Excisionase is a small DNA-binding protein that helps integrated genetic elements leave a host chromosome. The site considered here combined helices and loops, with hydrophobic side chains lying among acidic and basic ones.

Target sequence: MQKYDSKSRRLSIGEASQRLGVHPDTLRRWETAGRISSTRTLGNQRRYEEIDIDALADGYSPDKGSDQ

The binder was an antibody Fv with this starting sequence: VH: QVQLVESGGGVVRPGRSLRLSCAASGHDFGYFFMNWVRQAPGKGLEWVAYIFGAVGKKYYRDSVKGRFTISRDDSKNTLYLQMNSLRTEDTAVYYCARLRSKIISPGTLLQALDVWGLGTTVTVSS VL: DIVMTQSPLSLSVTPGEPASISCRSSQSLVDDFGNNYLDWYLQKPGHSPQLLIYLASNRESGVPDRFSGSGSGTEYTLKISRVEAEDVGVYYCMQNGKIPRTFGQGTKLEIK

Modelled complex:
Amino acid sequence: MQKYDSKSRRLSIGEASQRLGVHPDTLRRWETAGRISSTRTLGNQRRYEEIDIDALADGYSPDKGSDQ
Amino acid sequence: QVQLVESGGGVVRPGRSLRLSCAASGHDFGYFFMNWVRQAPGKGLEWVAYIFGAVGKKYYRDSVKGRFTISRDDSKNTLYLQMNSLRTEDTAVYYCARLRSKIISPGTLLQALDVWGLGTTVTVSS
Amino acid sequence: DIVMTQSPLSLSVTPGEPASISCRSSQSLVDDFGNNYLDWYLQKPGHSPQLLIYLASNRESGVPDRFSGSGSGTEYTLKISRVEAEDVGVYYCMQNGKIPRTFGQGTKLEIK
Repeated sequence: MQKYDSKSRRLSIGEASQRLGVHPDTLRRWETAGRISSTRTLGNQRRYEEIDIDALADGYSPDKGSDQ
Repeated sequence: QVQLVESGGGVVRPGRSLRLSCAASGHDFGYFFMNWVRQAPGKGLEWVAYIFGAVGKKYYRDSVKGRFTISRDDSKNTLYLQMNSLRTEDTAVYYCARLRSKIISPGTLLQALDVWGLGTTVTVSS
Repeated sequence: DIVMTQSPLSLSVTPGEPASISCRSSQSLVDDFGNNYLDWYLQKPGHSPQLLIYLASNRESGVPDRFSGSGSGTEYTLKISRVEAEDVGVYYCMQNGKIPRTFGQGTKLEIK
């Protein structure tokens, strides 16, 4: 419980890539380049934090609080 | 406005430890990708470490791997750098810097160090 | 690690004249979509660095239009069309194509 907010969802690469509007291979290349990261399930499947994906995709930005 | 303020620098002997802090204001720390960049006296900029958002994935330059630990506490909007086994070549001004990370088109992820702190000085000498 | 080489390391410019700074990378910084992961930063005397150009050619908000970036692959250029006194400082290119991120050595710009 203490590692993450327990309400945060984790997305598969398919879900993350669809939400970002990119091909899964693009997301893998971004991960290799260190632009985004995932964790792995026990079955070695990539999982992405939804809050990180949403921040990359739309209204979340480094300046969001300062724009107000 | 977004501001980053580093602290915790000082003068120490080789082999000792220091912990640097970077306090952020004016933004939600949990959505930022945070970096430490250092600058030795009279020298250029050198990237040190990076921590990725809520996932907390950490990256280090080889020369500090195993000695330095980057971390953050989102409830305090604070980034940390724990520096162990310090060496004279670690002497530098240490900056924290925010990496703005944003998709601008389906094939392009913008990532740039858009906000920098004021720096804190670490001197490692006998 | 990708080595970034700047040229010249120092230049002295008469106010109002143009300036040009080159940055060469030891490996290509271009991805499969044609993005050039090369940024430019300015560190004014006594200050922290500030972002000028990202993705080789995109000017950061608030940066004067006399600054422009160009290049692709392994060779990149920052140009200042008319140098002003406020442009004094050290200019750094940085590659953001691979980990670890690496900077060039810096180019010190001075006014004659």

All structures and binding outcomes described here were computed, and none was measured. Numbering is sequential along each chain; binder residues carry the label VH or VL, and unlabelled residues belong to the target.

## Candidate 1

VH G30R/Y31V changed two neighbours in CDR-H1, whose original contacts were unknown because the starting design could not be placed reliably. The candidate came out far ahead in the prediction and became the working design. VH R30 only grazed I51, and VH V31 had no consistent partner, so these contacts did not explain the gain.

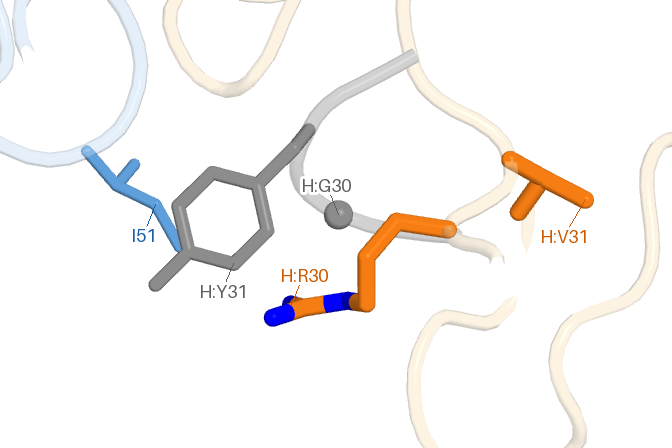
VH G30R/Y31V near target I51, with old side chains in gray, new ones in orange and target residues in blue. These views use one predicted model apiece and draw its polar contacts as dashes; the description keeps to bonds found in a majority of the models.

## Candidate 2

VH F52L/V55S altered CDR-H2, where the phenylalanine lay against I36 and S37, while the valine touched S37 and E49 and made a backbone hydrogen bond to D52. Predicted binding was stronger, and both mutations were carried forward. VH L52 kept the same partners, and VH S55 added a side-chain hydrogen bond to D52. Nearby, VH F33 settled against D52 and L56 and VH V31 against A55, although VH F32 left I51. The smaller side chains may have allowed a closer fit, but neither could be credited alone.

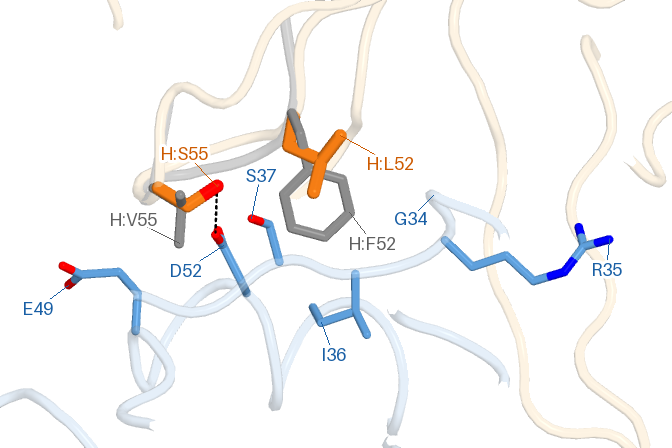
VH F52L/V55S beside target I36, S37, E49 and D52.

## Candidate 3

In CDR-H3, VH S101L/G107L replaced a serine resting on L56 and a glycine brushing W30. The pair scored below the working design. VH L101 still met L56, and VH L107 only skimmed T26 and W30. CDR-H1 gained contacts with Y4, but VH F33 lost D52 and L56, and VH Y50 lost its hydrogen bond to G34. The added bulk probably displaced these neighbours.

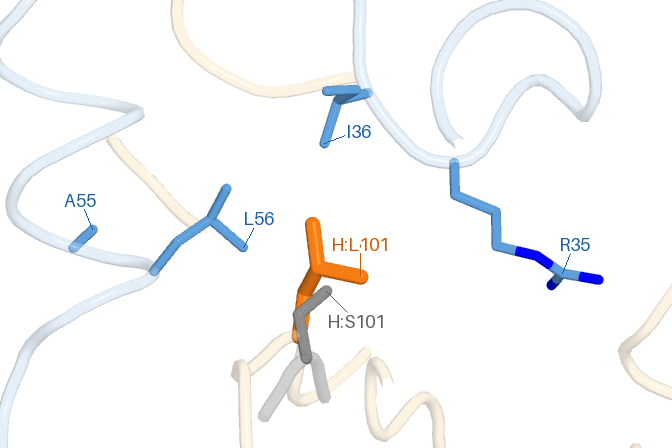
VH S101L with target R35, I36, A55 and L56.

## Candidate 4

VL G97K put lysine at a CDR-L3 position that lightly touched A33 and R35. It fell far behind in the prediction. The binder shifted, bringing the lysine against Y60 and breaking VH contacts with D52 and L56. A long, positive side chain was plausibly hard to accommodate beside R35.

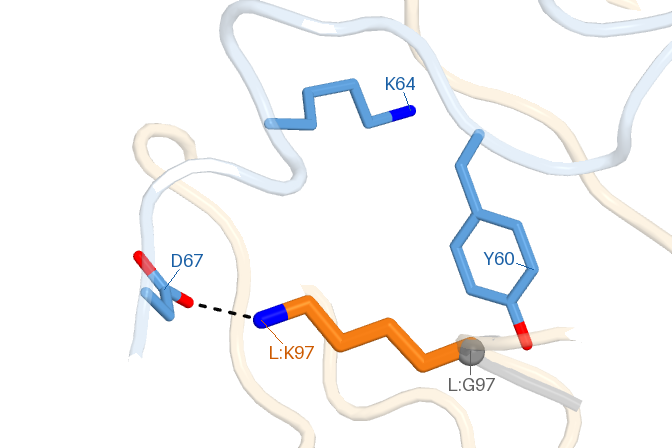
VL G97K with target Y60, K64 and D67.

## Candidate 5

VH G53R/S105T changed a glycine in marginal contact with D52 and a serine with no regular partner. Predicted binding was weaker. VH R53 lay against E49 and formed a salt bridge with D52, while VH T105 remained unengaged. VH F33 traded D52 and L56 for I36, and VH A54 lost E49, so the salt bridge may have come at the expense of existing packing.

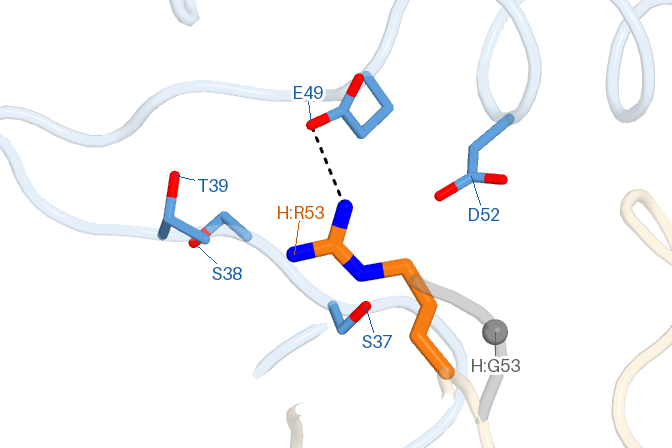
VH G53R near target S37, E49 and D52.

## Candidate 6

VH L109W enlarged a CDR-H3 leucine nestled among W30, R35 and L56. The candidate scored far below the working design. No reliable pose remained to inspect, but a space suited to leucine was probably too tight for the rigid indole ring.

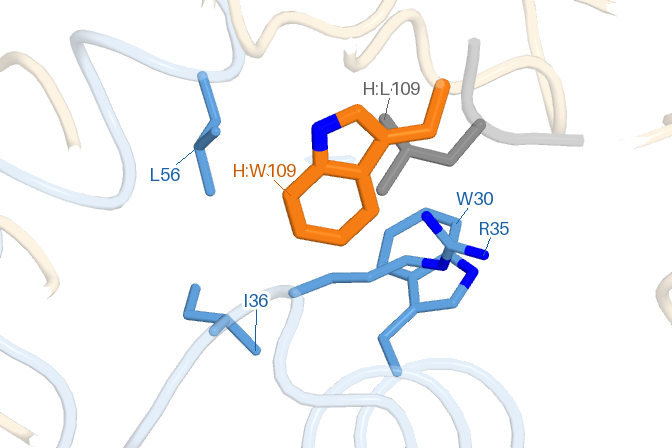
VH L109W with target W30, R35 and L56.

## Candidate 7

VH Y50L/S55N replaced two hydrogen-bonding residues: the tyrosine bonded to the backbone of G34, and the serine to D52. Predicted binding was much weaker, and the binder could not be placed with confidence. Leucine had no hydroxyl to offer G34, a possible cause that could not be separated from the effect of the asparagine.

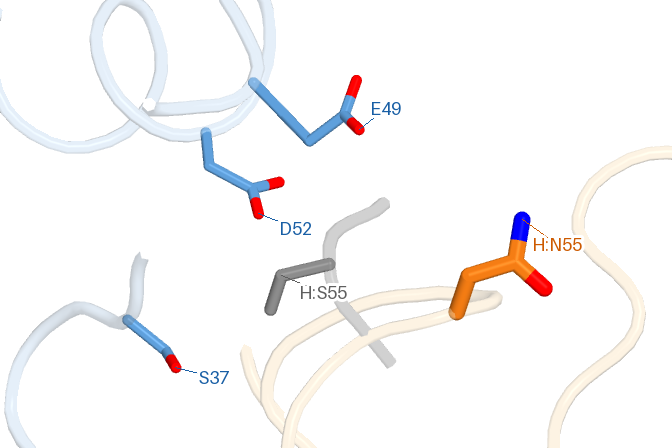
VH S55N with target S37, E49 and D52.

## Candidate 8

VH V31D/L109V changed the valine lying on A55 and shortened the leucine among W30, R35 and L56. The prediction put this candidate about level with the working design, which was retained. The pose, however, was different. VH D31 formed a salt bridge with R29 and hydrogen bonds to T26, W30 and R35, while VH V109 met A55 and L56. The tie thus compared two arrangements and said little about either mutation in the earlier one.

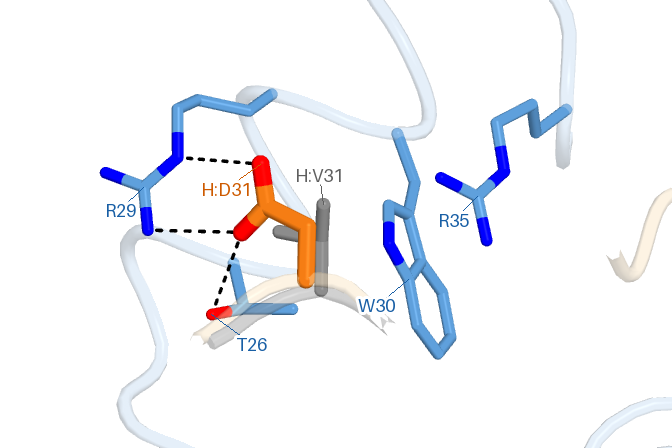
VH V31D among target T26, R29, W30 and R35.

## Candidate 9

VH F33L/VL Y37V removed two aromatic rings, the first lying against D52 and L56, the second against R35. The candidate came out behind in the prediction. Both new residues merely grazed R35, and although CDR-H1 reached K3 and Y4, further contacts with D52 and L56 disappeared. The smaller aliphatic groups apparently could not cover what the rings had covered.

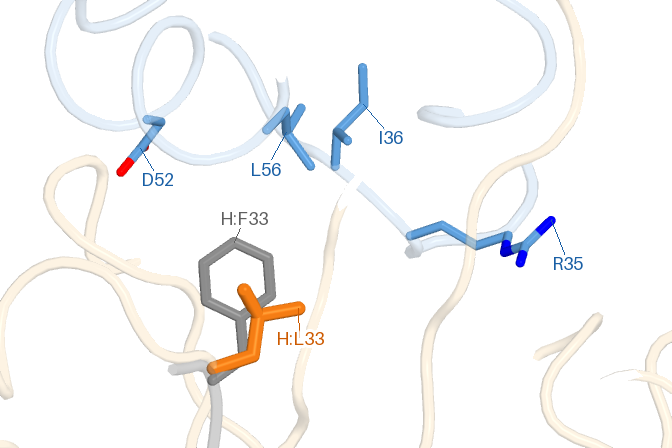
VH F33L with target R35, D52 and L56.

## Candidate 10

VH L52V/S55V substituted valines for the leucine on I36 and S37 and the serine bonded to D52. It scored far below the working design. In a different pose, VH V52 met Y60 and VH V55 had no lasting contact. Valine at VH 55 had reached D52 in candidate 1, so suspicion fell on the shorter, beta-branched residue at VH 52, though it was not tested alone.

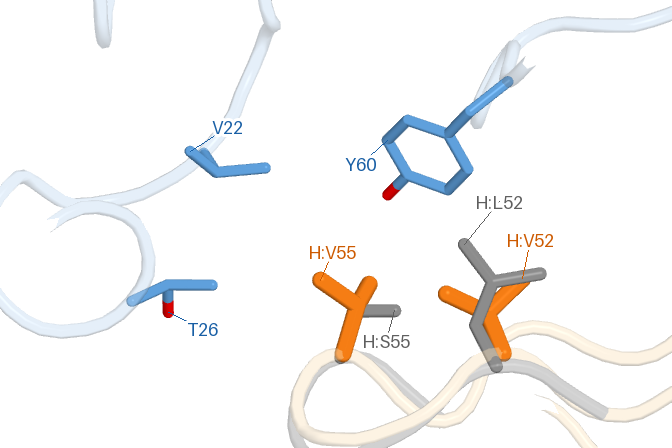
VH L52V/S55V with target V22, T26 and Y60.

## Candidate 11

VH S55R changed only the serine that held D52 through both backbone and side chain. Predicted binding weakened sharply. The pose shifted, leaving the arginine with a backbone-to-backbone hydrogen bond to G21, while packing on E49, S37 and L56 was lost. Despite a charge suited to the nearby acids, the large guanidinium group seemed not to fit.

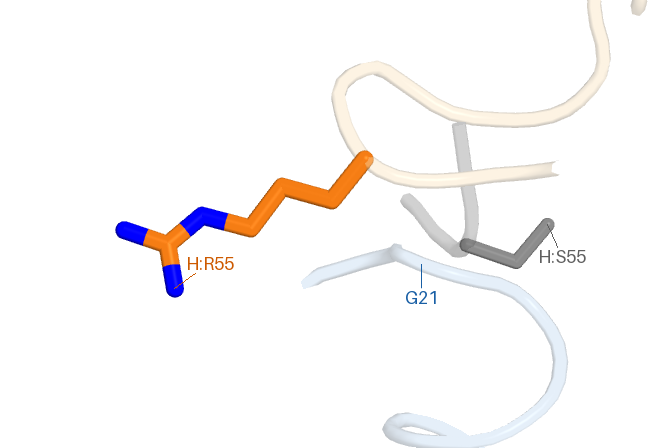
VH S55R beside target G21.

## Candidate 12

VH G53K placed lysine where glycine had just reached D52. Predicted binding was essentially unchanged, and glycine was kept. The lysine formed salt bridges with E49 and D52, but VH F33 and VH A54 lost the same packing as with arginine in candidate 5. Gains and losses appeared to cancel.

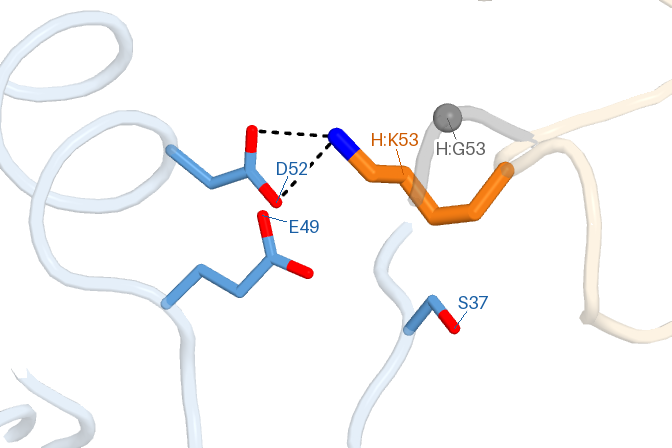
VH G53K with target S37, E49 and D52.

## Candidate 13

VH A54V/Y59F altered an alanine that touched E49 and bonded to D52 through its backbone, along with a tyrosine resting on G34. The pair scored about the same as the working design and was not adopted. VH V54 kept those contacts and added I51, whereas VH F59 loosened from G34, perhaps an even exchange.

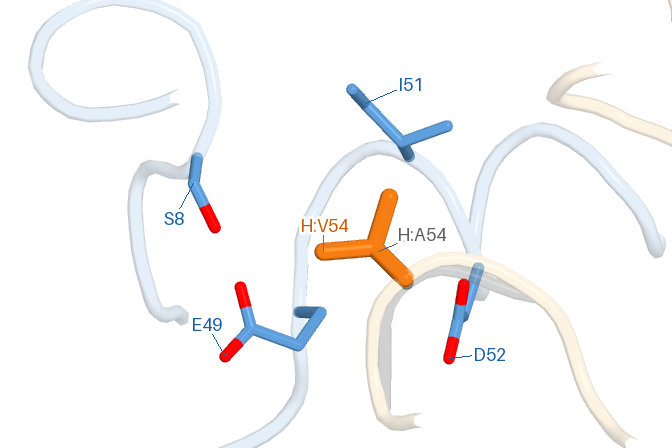
VH A54V near target E49, I51 and D52.

## Candidate 14

VH S55M exchanged the serine bonded to D52 for a flexible, nonpolar residue. It came out roughly level in the prediction, and serine stayed. Methionine lay against E49, while VH A54 lost its contacts with E49 and D52. Packing could apparently substitute for the serine's hydrogen bonds, so their loss alone was unlikely to explain the result with arginine.

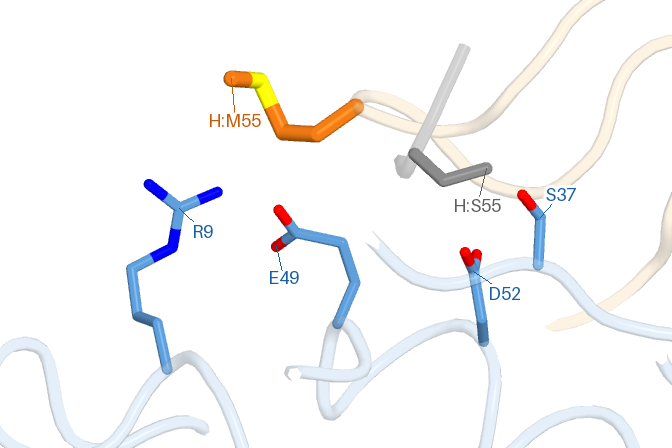
VH S55M with target S37, E49 and D52.

## Candidate 15

VH V31Y returned the starting tyrosine to a position where valine touched only A55. The candidate scored above the working design and replaced it. The tyrosine spread across I51, D54, A55, G59 and Y60, and VH F32 also gained Y60. The broad ring probably covered a surface beyond valine's reach. This hinted that the gain in candidate 1 had come from VH G30R, although the backgrounds differed.

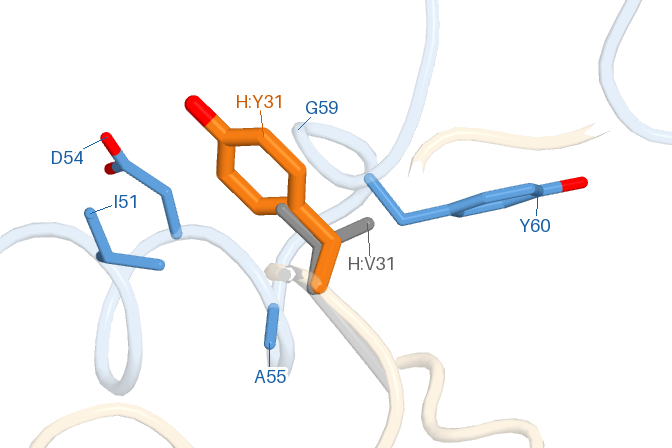
VH V31Y against target I51, D54, A55, G59 and Y60.

## Candidate 16

VH G53Y/L109K replaced the glycine beside D52 and the leucine contacting W30, R35 and L56. The candidate finished far behind in the prediction, without a dependable pose. Lysine would have brought charge into a largely hydrophobic spot next to R35, and tyrosine may have crowded CDR-H2; either could have been responsible.

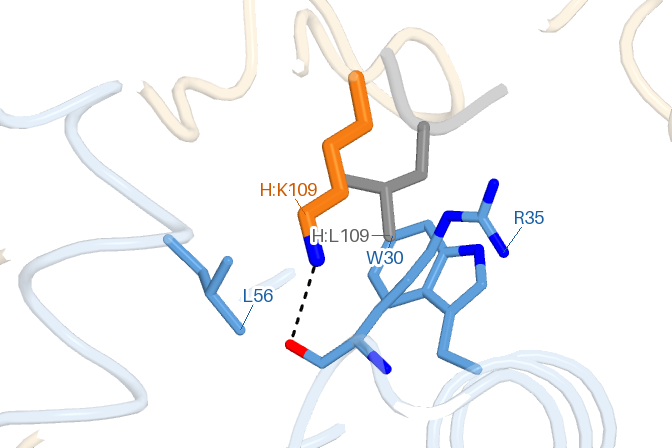
VH L109K with target W30, R35 and L56.

## Candidate 17

VH Y50F/G53L removed the hydroxyl from the tyrosine bonded to the G34 backbone and enlarged the glycine near D52. Predicted binding was far weaker. VH F50 scarcely reached G34, and VH L53 pressed on D52, while VH F33 lost D52 and A55 and VH Y31 lost D54. Both the missing hydrogen bond and displacement of CDR-H1 were plausible causes.

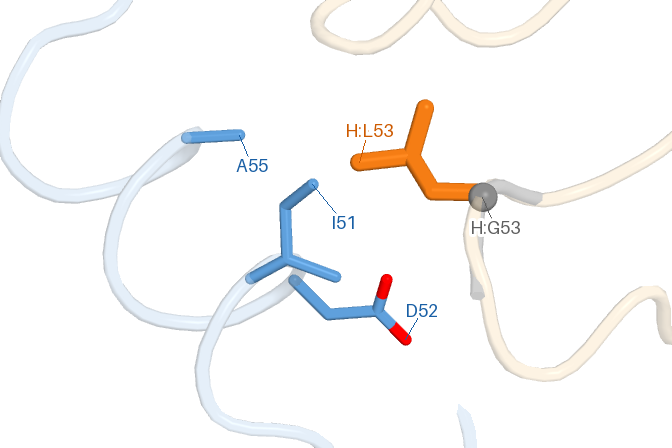
VH G53L near target I51, D52 and A55.

## Candidate 18

VH K102Q/Q111D changed a lysine lying against D58 and a glutamine that hydrogen-bonded to both the backbone and side chain of R35. It scored below the working design. VH D111 formed a salt bridge with R35 in place of those bonds, and VH Q102 made only glancing contacts. Other contacts with D52 and L56 were lost, and the new charge pair apparently did not compensate.

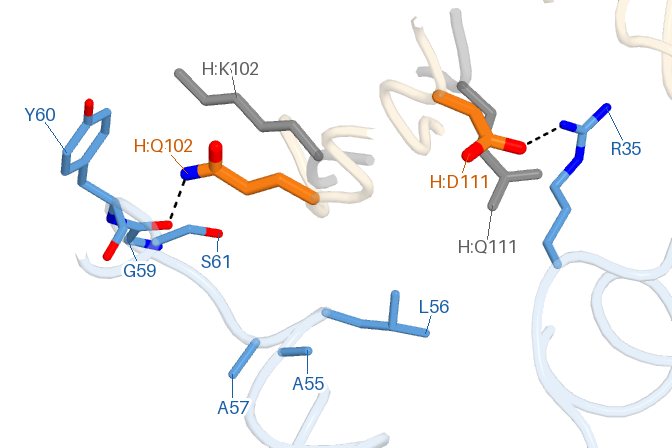
VH K102Q/Q111D with target R35, A55, L56, G59 and Y60.

## The final design and its interface

Candidate 15 was the best overall, with a confidently modelled interface and much stronger predicted binding than the start, from which it differed by VH G30R/F52L/V55S.

Final sequence: VH: QVQLVESGGGVVRPGRSLRLSCAASGHDFRYFFMNWVRQAPGKGLEWVAYILGASGKKYYRDSVKGRFTISRDDSKNTLYLQMNSLRTEDTAVYYCARLRSKIISPGTLLQALDVWGLGTTVTVSS VL: DIVMTQSPLSLSVTPGEPASISCRSSQSLVDDFGNNYLDWYLQKPGHSPQLLIYLASNRESGVPDRFSGSGSGTEYTLKISRVEAEDVGVYYCMQNGKIPRTFGQGTKLEIK

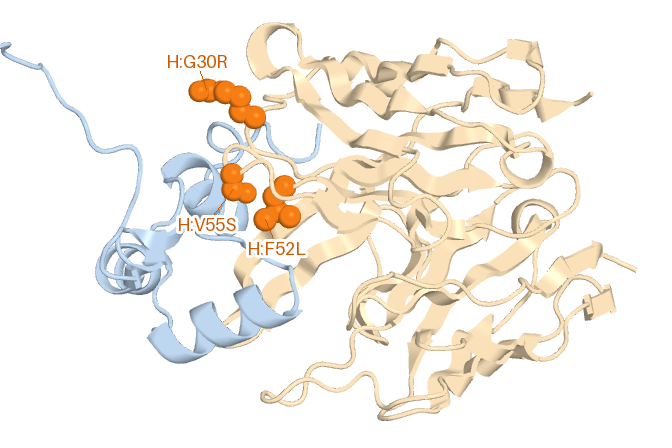
The final complex, with the target in pale blue, the binder in pale orange and the side chains that differ from the start as orange spheres.

The predictions favored closely fitted hydrophobic side chains around W30 and L56. VH L109 touched both, as did VH I103, which also reached L20 but was never varied. Aromatic rings suited the stretch from I51 to Y60, with tyrosine preferred to valine at VH 31 and VH F33 covering D52, A55 and L56. In CDR-H2, the favored combination was leucine at VH 52 against I36 and S37, followed by small residues whose hydrogen bonds engaged D52, although lysine at VH 53 and methionine at VH 55 were tolerated. Arginine at VH 30 accompanied a large gain that its contacts left unexplained.

Along the G34 and R35 loop, the predictions favored the neutral hydrogen-bonding groups of VH Y50 and VH Q111 and the ring of VL Y37, though that evidence came from paired mutations. VL D32 added a salt bridge to R29, and VL F33 lay against T26 and R29; neither was varied.

The clearest changes to avoid were tryptophan at VH 109, arginine at VH 55 and lysine at VL 97, each of which alone greatly weakened predicted binding. No candidate whose mutations added a salt bridge came out ahead, and the predictions generally favored preserving the packing around D52 and L56.